Nanobody design against a Flavobacteriaceae acetyltransferase

Target sequence (possibly one domain of the enzyme): MIVKPEIVLVGGGGHCHSVLDVIEQENMFIIKGIIDNNLPINHNILDYKIIGADKDIPHLAKDQVYFLITVGQIKSYSVRLKLAKLLEKHECKIASVISPRAYVSRHARIGEGTVVMHNAFVNANAQIGKHCIINTNAGIEHDSIIGNFCHVSTGSIVNGDCTVGDGCFLGSHSTISNGMKIIENSVIGAGKFFK

Starting nanobody (VHH, 124 residues): QVQLQESGGGLVQPGGSLRLSCAASGRTSYVGAMGWFRQAPGKGREFVASIGFNGSRIDYTDSVKGRFTISRDNAKNTMYLQMNNLKPEDTATYYCARSKWYFPSVDESEYDHWGQGTQVTVSS

The two are predicted to dock like this:
Amino acid sequence: MIVKPEIVLVGGGGHCHSVLDVIEQENMFIIKGIIDNNLPINHNILDYKIIGADKDIPHLAKDQVYFLITVGQIKSYSVRLKLAKLLEKHECKIASVISPRAYVSRHARIGEGTVVMHNAFVNANAQIGKHCIINTNAGIEHDSIIGNFCHVSTGSIVNGDCTVGDGCFLGSHSTISNGMKIIENSVIGAGKFFK
Amino acid sequence: QVQLQESGGGLVQPGGSLRLSCAASGRTSYVGAMGWFRQAPGKGREFVASIGFNGSRIDYTDSVKGRFTISRDNAKNTMYLQMNNLKPEDTATYYCARSKWYFPSVDESEYDHWGQGTQVTVSS
């Protein structure tokens, strides 16, 4: 019998709820708990508990424990970047989580800390950087390059041969036309068709 | 400090079996793909097998298919290579490696951390 490694989630908000469901379905980790600076210890997040705050990361960072940032990203990635740097400082193991309901091509590349949510689609030769959120029903078409700390929101589609710079937020149901270059730190509004 | 440590090599007769282990510590233990490569004396390093974090996306080089089985135990941060029906041609130093990407590749340039190697010698 293979014993699964433990995972600690960093951030107990609504995005954490969605990621917990993906982790349960993937079934590759034992969920140890969630850390959050604003929720009390033993507060329930679904079937799981708050077990500490950011200050507890050093003693939670054990050989068999993985970390995943579950703080959401709307317009700004600064909190996620700060947490990623804190985890790096303490040499924490970083998880990536991919829903079994997502299609991710064997030819795609996915960086550390990235989550691919239910029904998302990542096509051949696409590359997704570190600490991204590829949200529910989002699509990344062939050969597109997504930088670090990007949030491709629910139902957003990045068409083929696009380049999306670091720190971008692509709003729900937005569409990026084939071959576009989106500069770092861009915010594309929900439902927008960027051409 | 990032380290991968291979073990389990040795001298074995043709038709014999060995099980290699690769223990990972530190930052090399994140959920990246892992692989085994080998290098015979006077030859370049060649791909042997690779495996994704979830135990899927397994690939083997043709010469070892049906004889070698790659697996991993993520709770122990350890990858294994079960080598059965060993042949003299399998004689090499075997290296484990870790990718910066979630999914594995046969391309050694996709791997950013390497062990020091363990010798496998198949001889009468």

The site on the target was mostly loop, including Pro5, Met28, Phe29, the Glu91 to Ser96 stretch, Ile98 and much of Val104 to Glu112, along with helical Glu26 and the strand residue Tyr66. All structures were computer models, and every binding outcome was a prediction drawn from them, not a measurement. Numbering runs sequentially along each chain, not by an antibody scheme. A script chose the swaps, all in the binder, and each variant was compared with the best design so far, called the reference.

Round 1. F53W enlarged a CDR2 ring that rested against target Met28 and Phe29. The predicted affinity class was unaltered, and the swap was not kept. Trp53 held both contacts and also reached target Pro5 and Tyr66. The patch seemed to have room for the larger ring without rewarding it.

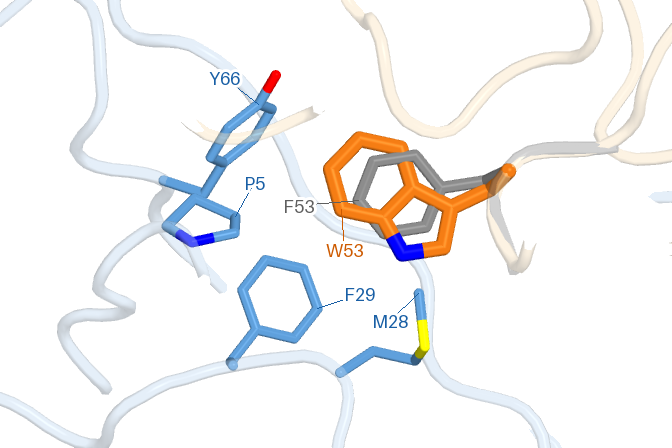
F53W beside target Pro5, Met28, Phe29 and Tyr66, with the old side chain gray, the new one orange and target residues blue. Dashes in these pictures mark polar contacts in a single prediction; a bond that most other predictions lack is treated as absent in the text.

Round 2. Y102P replaced a CDR3 tyrosine that hydrogen-bonded to target Glu26, lay against Ser96, Ile98 and Ile110, and made a backbone-to-backbone hydrogen bond with Ile110. The variant was predicted to bind far worse and was dropped. It could not be placed reliably on the target. Proline lacks an amide hydrogen and restricts the chain, so it may have disrupted the backbone pairing as well as removing the ring.

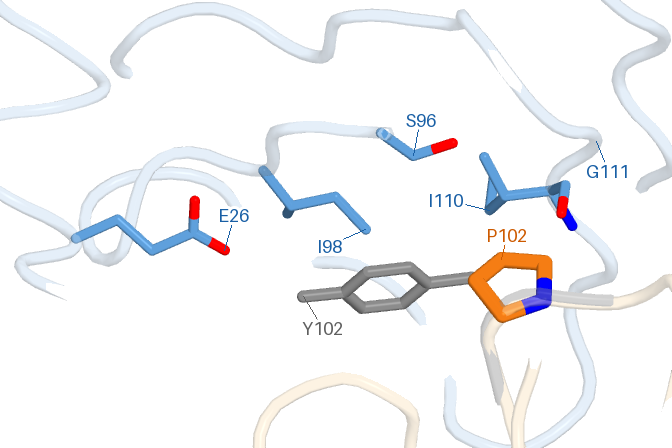
Y102P, overlaid on the reference pose, with target Glu26, Ser96, Ile98 and Ile110.

Round 3. F103R changed the next CDR3 residue, which nestled among target Ile98, Val104 and Ile110. With it, the binder ranked far below the reference in predicted binding, and the swap was discarded. No dependable bound arrangement emerged. A charged group was probably a poor match for three hydrocarbon side chains.

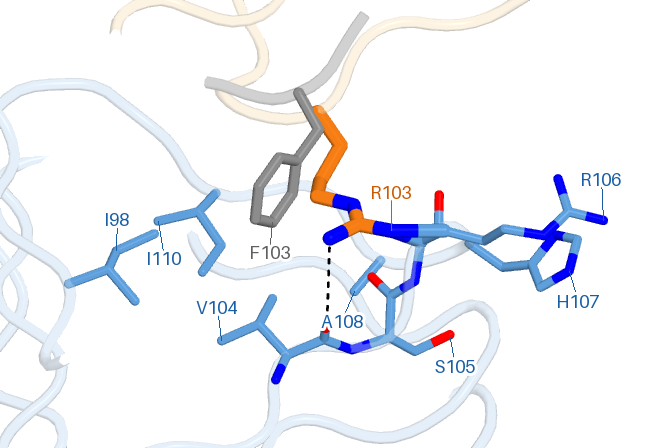
F103R with target Ile98, Val104 and Ile110.

Round 4. S105L replaced a CDR3 serine that had no lasting contact with the target. The predicted affinity class improved, and the variant became the reference. Leu105 leaned on target His107 and Arg109, although binder Phe103 lost contact with target Ile110. Leucine likely covered surface that serine was too short to reach; even arginine offers a hydrocarbon stem for such packing.

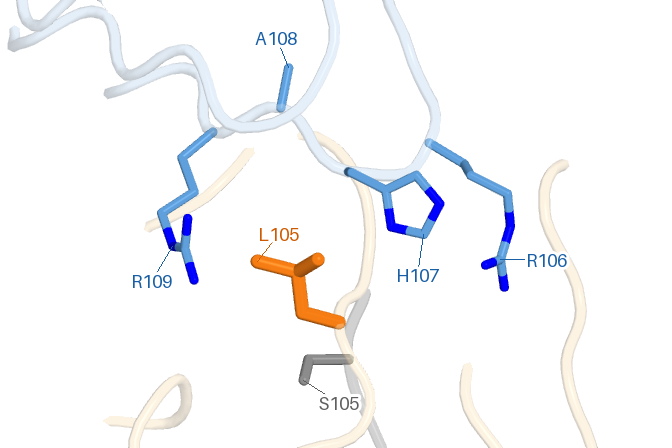
S105L with target His107 and Arg109.

Round 5. P104S replaced a CDR3 proline that only grazed target Arg106. The variant was expected to bind worse and was not kept. Binder Ser104 made no consistent contact, and neighbouring Leu105 came away from target His107. Since the proline touched so little, its value may have lain in stiffening the loop.

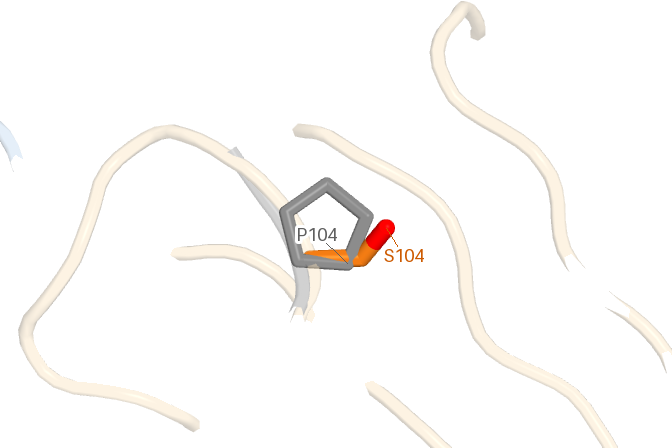
Close-up of P104S, with no target residue near enough to be drawn.

Round 6. Y102L returned to the tyrosine that contacted target Glu26, Ser96, Ile98 and the Ile110 backbone. In predicted binding the variant ranked alongside the reference, which stayed in place. Leu102 gave up Glu26 and Ile98 but kept the backbone bond and lay against target Ser96, Ile110 and Gly111. Binder Phe53 gained target Ser96 and Ile98 while losing Phe29, and binder Val31 lost target Ala95. Taken with round 2, this suggested that the backbone pairing mattered more than the tyrosine hydroxyl.

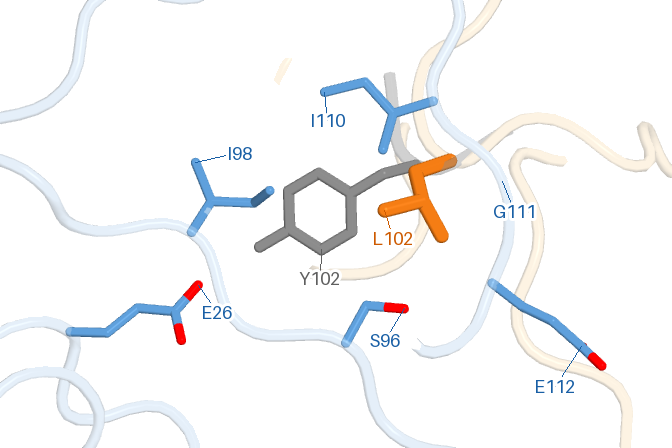
Y102L with target Glu26, Ser96, Ile98, Ile110 and Gly111.

Round 7. V31N made a CDR1 position polar where valine had sat against target Tyr66, Ala95 and Ser96. The modelled affinity class improved, and this became the new reference. Asn31 stayed against Tyr66 and Ala95, hydrogen-bonded to the Ser96 backbone, and paired its own backbone with that of target Ile94. Framework Asn77 lost its hydrogen bond to target Tyr66. A compact amide probably suited this spot because it could satisfy exposed backbone groups that valine could only cover.

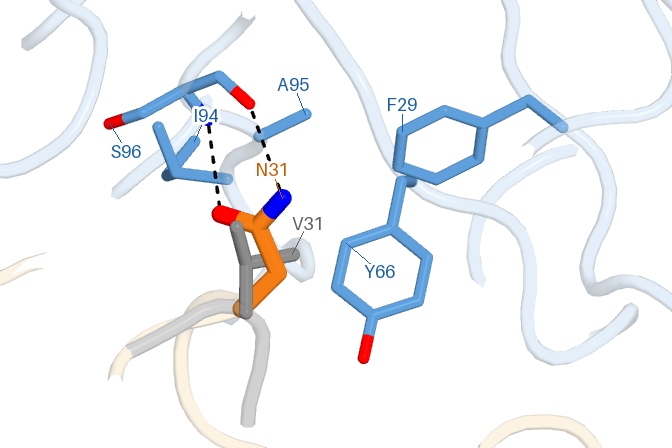
V31N with target Tyr66, Ile94, Ala95 and Ser96.

Round 8. F103L substituted an aliphatic side chain for the ring touching target Ile98 and Val104. The models had the variant binding worse, and it was set aside. Leu103 reached only Val104, and binder Arg57 lost a hydrogen bond to the backbone of target Ser105. Hydrophobicity alone was apparently not enough, and the ring's breadth seemed necessary to span the patch.

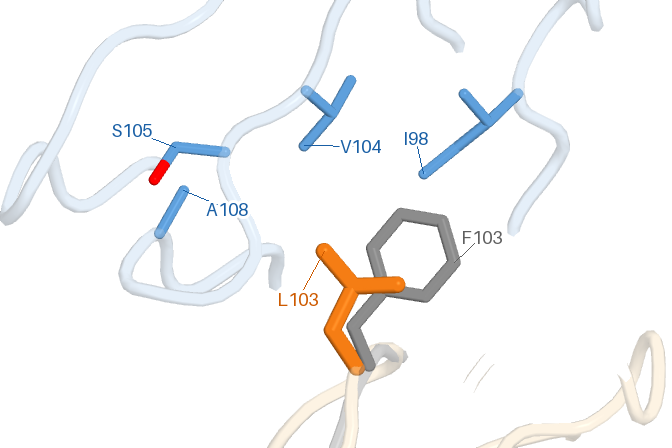
F103L with target Ile98 and Val104.

Round 9. N31T, R57Y, D107A and E110D came together. Asn31 had contacted target Tyr66, Ala95 and the Ile94 and Ser96 backbones, while CDR2 Arg57 bonded to the backbones of target Val104 and Ser105. In CDR3, Asp107 had no regular partner and Glu110 formed a salt bridge with target Arg109. The variant ranked below the reference in predicted binding and was rejected. Thr31 kept the Ser96 bond and added target Phe29, but lost the Ile94 pairing. Tyr57 lay against target Arg106 without either backbone bond, Ala107 remained unengaged, and Asp110 kept the bridge. Binder Phe103 gained target Arg106, while Leu105 lost target His107. The missing hydrogen bonds were a plausible cost, but no single swap could be blamed.

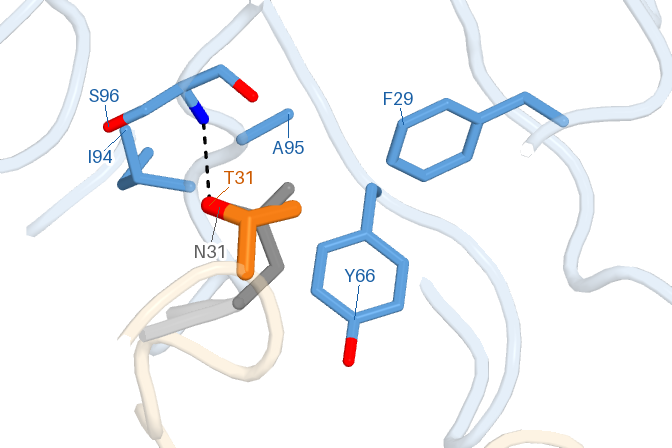
N31T with target Phe29, Tyr66, Ile94, Ala95 and Ser96.

Round 10. S29N altered a CDR1 serine that just brushed target Lys93. The computed affinity class was unaltered, so serine stayed. Asn29 formed a backbone-to-backbone hydrogen bond with target Ile94. Such a bond needs no particular side chain, which may be why asparagine offered no advantage.

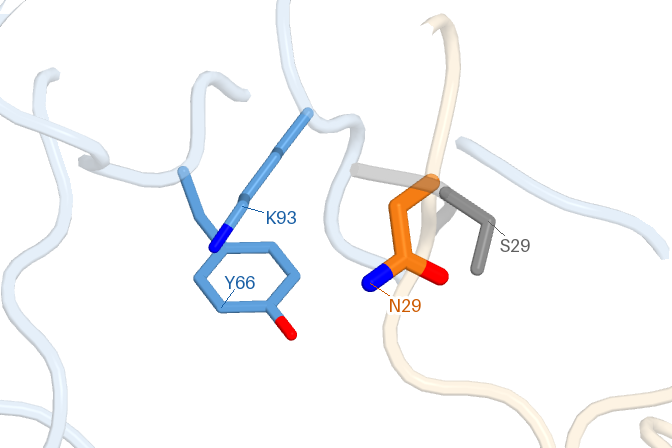
S29N with target Tyr66 and Lys93.

Round 11. F53W was tried on the current reference, where Phe53 still rested on target Met28 and Phe29. The variant was predicted to bind about equally and was not adopted. Tryptophan again added target Pro5 and Tyr66, reinforcing the impression that either ring served this patch.

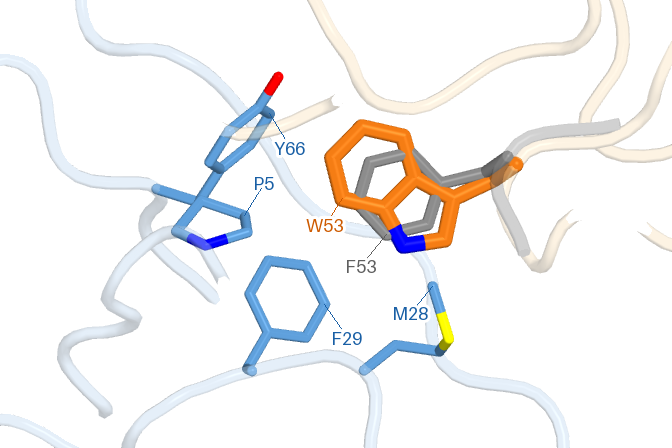
F53W with target Pro5, Met28, Phe29 and Tyr66.

Round 12. E110D, now alone, shortened the CDR3 acid paired with target Arg109. Its predicted binding placed it level with the reference, which was retained. Asp110 preserved the salt bridge, presumably because the long, flexible arginine could meet either acid.

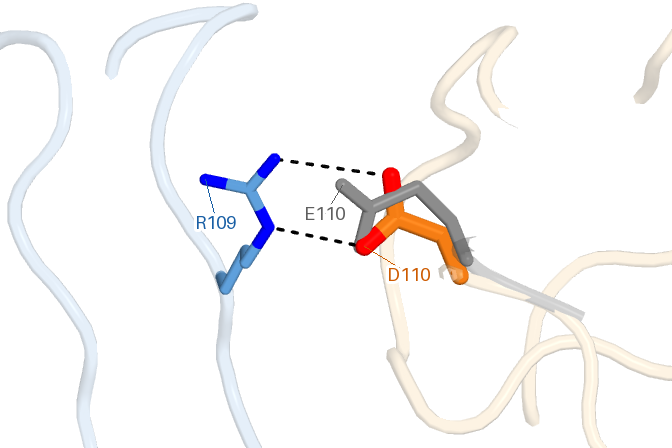
E110D with target Arg109.

Round 13. Y30G, F53W, G55P and E110D were combined. CDR1 Tyr30 had lain against target Ile94 and Glu112, and Phe53 against target Met28 and Phe29. CDR2 Gly55 had no stable contact, and Glu110 bridged to target Arg109. The predicted affinity class improved, and all four swaps entered the reference. Gly30 lightly touched target Tyr66, Ile94 and Glu112, and Pro55 skimmed target Met28. Trp53 added target Pro5 and Tyr66, and Asp110 held the bridge. Binder Phe103 regained target Ile110, while Arg57 lost its bond to target Ser105 and Leu105 lost target His107. The contacts did not readily explain the gain. F53W and E110D had each been neutral alone, so loop reshaping by the other two swaps, or a joint effect, was possible.

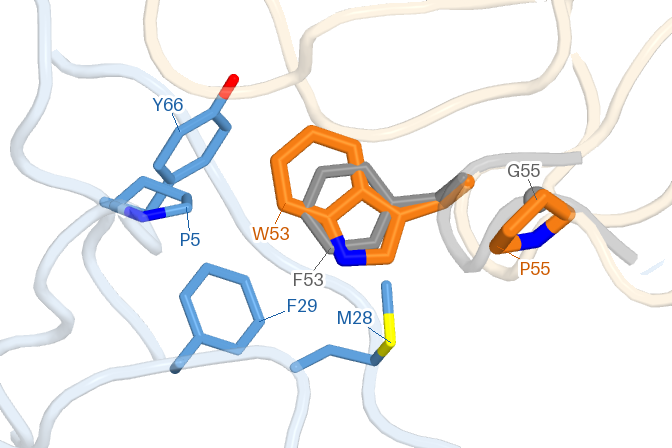
F53W and G55P with target Pro5, Met28, Phe29 and Tyr66.

Round 14. T28S, R57K, F103K and L105I were made together. CDR1 Thr28 had grazed target Cys92 and Lys93, and Arg57 had bonded to the target Val104 backbone. Phe103 had covered target Ile98, Val104 and Ile110, and Leu105 had leaned on target Arg109. The variant was expected to bind far worse and was dropped. Ser28 settled against target Lys93 and framework Ala75 gained a backbone hydrogen bond to target Gln64. However, Lys57 had no steady partner, Lys103 retained only Val104, and Ile105 hardly reached Arg109. Charge at binder position 103 was a likely culprit given round 3, though this round did not isolate it.

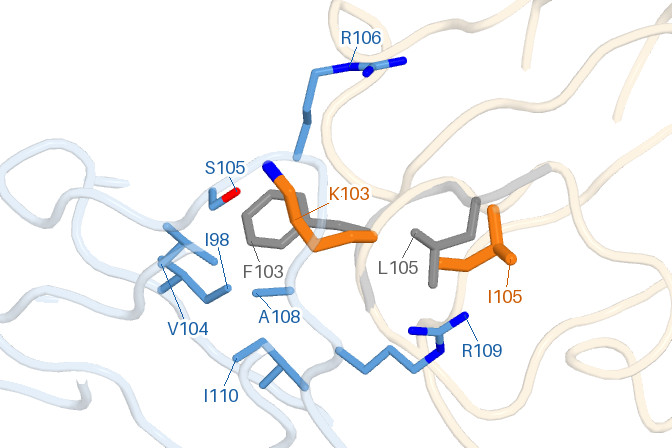
F103K and L105I with target Ile98, Val104, Arg109 and Ile110.

Round 15. R27L replaced a CDR1 arginine that lay along target Glu91 and formed a salt bridge with it. The variant ranked alongside the reference in modelled binding and was not carried forward. Leu27 still touched Glu91 but could not pair with its charge, and binder Asp59 also lost its bridge to target Arg106. Both ion pairs may have been worth little, as is common for those exposed to water.

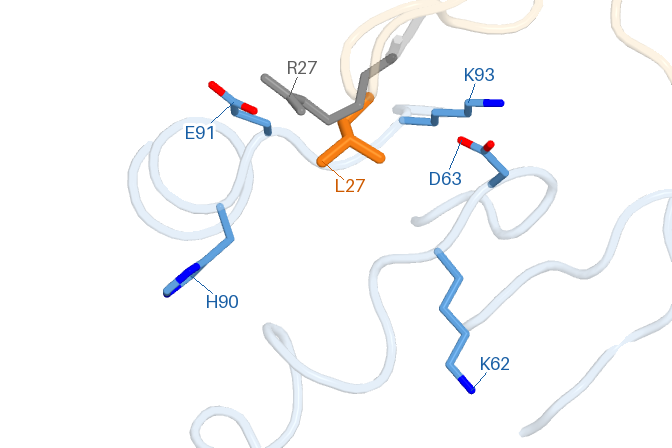
R27L with target Glu91 and Lys93.

Round 16. N31Y, N54G, L105V and D107K arrived as a set. Asn31 had contacted target Tyr66, Ala95 and the Ser96 backbone, and Leu105 had rested on target Arg109. CDR2 Asn54 and CDR3 Asp107 had only brushed target Met28 and Arg109, respectively. The predicted affinity class was severely compromised, and none of the swaps was kept. Tyr31 made only glancing contacts, without the hydrogen bond, and Gly54 made no lasting ones. Val105 scarcely touched target Ala108 and Arg109, and Lys107 brought positive charge close to Arg109, although binder Asp110 gained packing there. Poor fit and charge repulsion could both have contributed, in unknown shares.

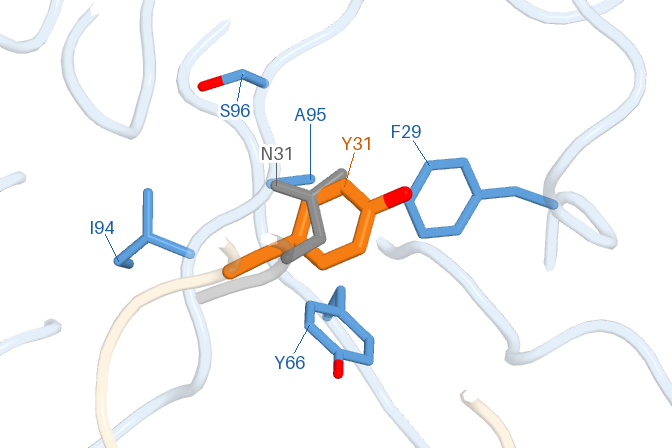
N31Y with target Tyr66, Ile94, Ala95 and Ser96.

Round 17. W53M put a flexible chain in place of the ring covering target Pro5, Met28, Phe29 and Tyr66. The variant was predicted to bind worse, so tryptophan stayed. Met53 retained all but Tyr66. Phenylalanine had also lacked that contact yet matched tryptophan in earlier rounds, so losing a flat, rigid aromatic face seemed the likelier cause.

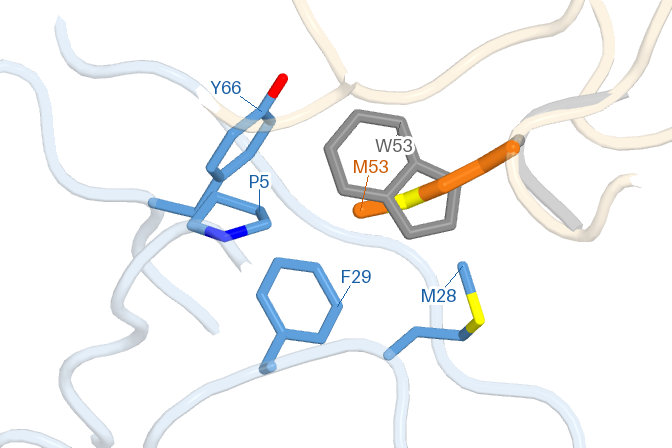
W53M with target Pro5, Met28, Phe29 and Tyr66.

Round 18. N31K replaced the asparagine that sat against target Tyr66 and Ala95 and bonded to the Ser96 backbone. With it, the binder fell far below the reference in predicted binding, and the swap was rejected. Lys31 lost all three contacts and lay against target Glu112 instead. Like tyrosine, it was probably too large for a spot that had accommodated valine, threonine and asparagine.

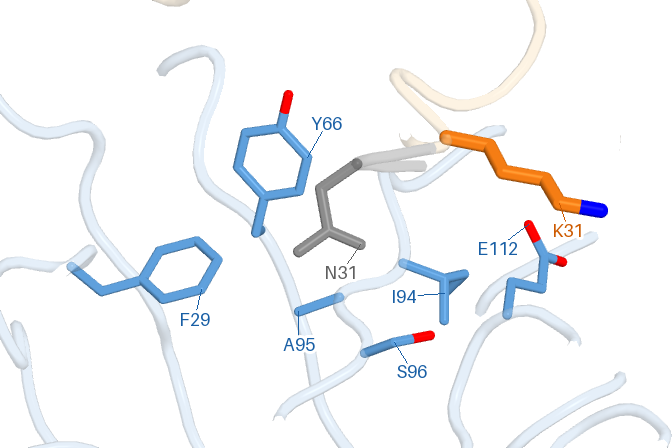
N31K with target Tyr66, Ala95, Ser96 and Glu112.

The best design overall was the round 13 variant, carrying Y30G, V31N, F53W, G55P, S105L and E110D. It was predicted to bind far better than the starting nanobody, and its interface was modelled with confidence.

Final sequence: QVQLQESGGGLVQPGGSLRLSCAASGRTSGNGAMGWFRQAPGKGREFVASIGWNPSRIDYTDSVKGRFTISRDNAKNTMYLQMNNLKPEDTATYYCARSKWYFPLVDESDYDHWGQGTQVTVSS

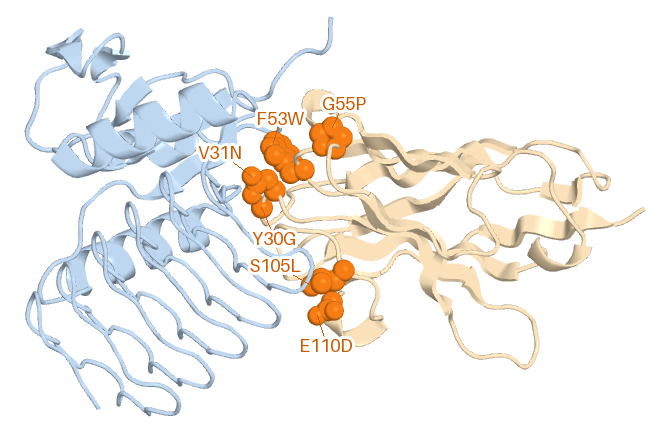
The final complex, with the target pale blue, the binder pale orange and side chains that differ from the start shown as orange spheres.

Against this target, the predictions favored a largely hydrophobic CDR3 with its shape preserved. They preferred phenylalanine at binder position 103, over target Ile98, Val104 and Ile110, along with proline at 104 and leucine at 105 against target Arg109. Binder position 102 accepted tyrosine or leucine, both of which kept the backbone bond to target Ile110, and position 110 accepted either acid opposite target Arg109. Binder Trp101 also covered target Arg109 to Gly111 and Gln127, but was never varied.

Outside CDR3, the predictions favored a compact hydrogen-bonding residue at binder position 31, with asparagine the best tried, and an aromatic ring at 53 over target Met28 and Phe29. Binder Gly30 and Pro55 were supported only as part of a combination, and Arg57, which bonded to the target Val104 backbone, was never changed alone. Binder positions 27 and 29 tolerated the swaps tried. The models argued against proline at binder 102, a charged or smaller residue at 103, serine at 104, methionine at 53 and long side chains at 31, and more tentatively against added positive charge beside target Arg109.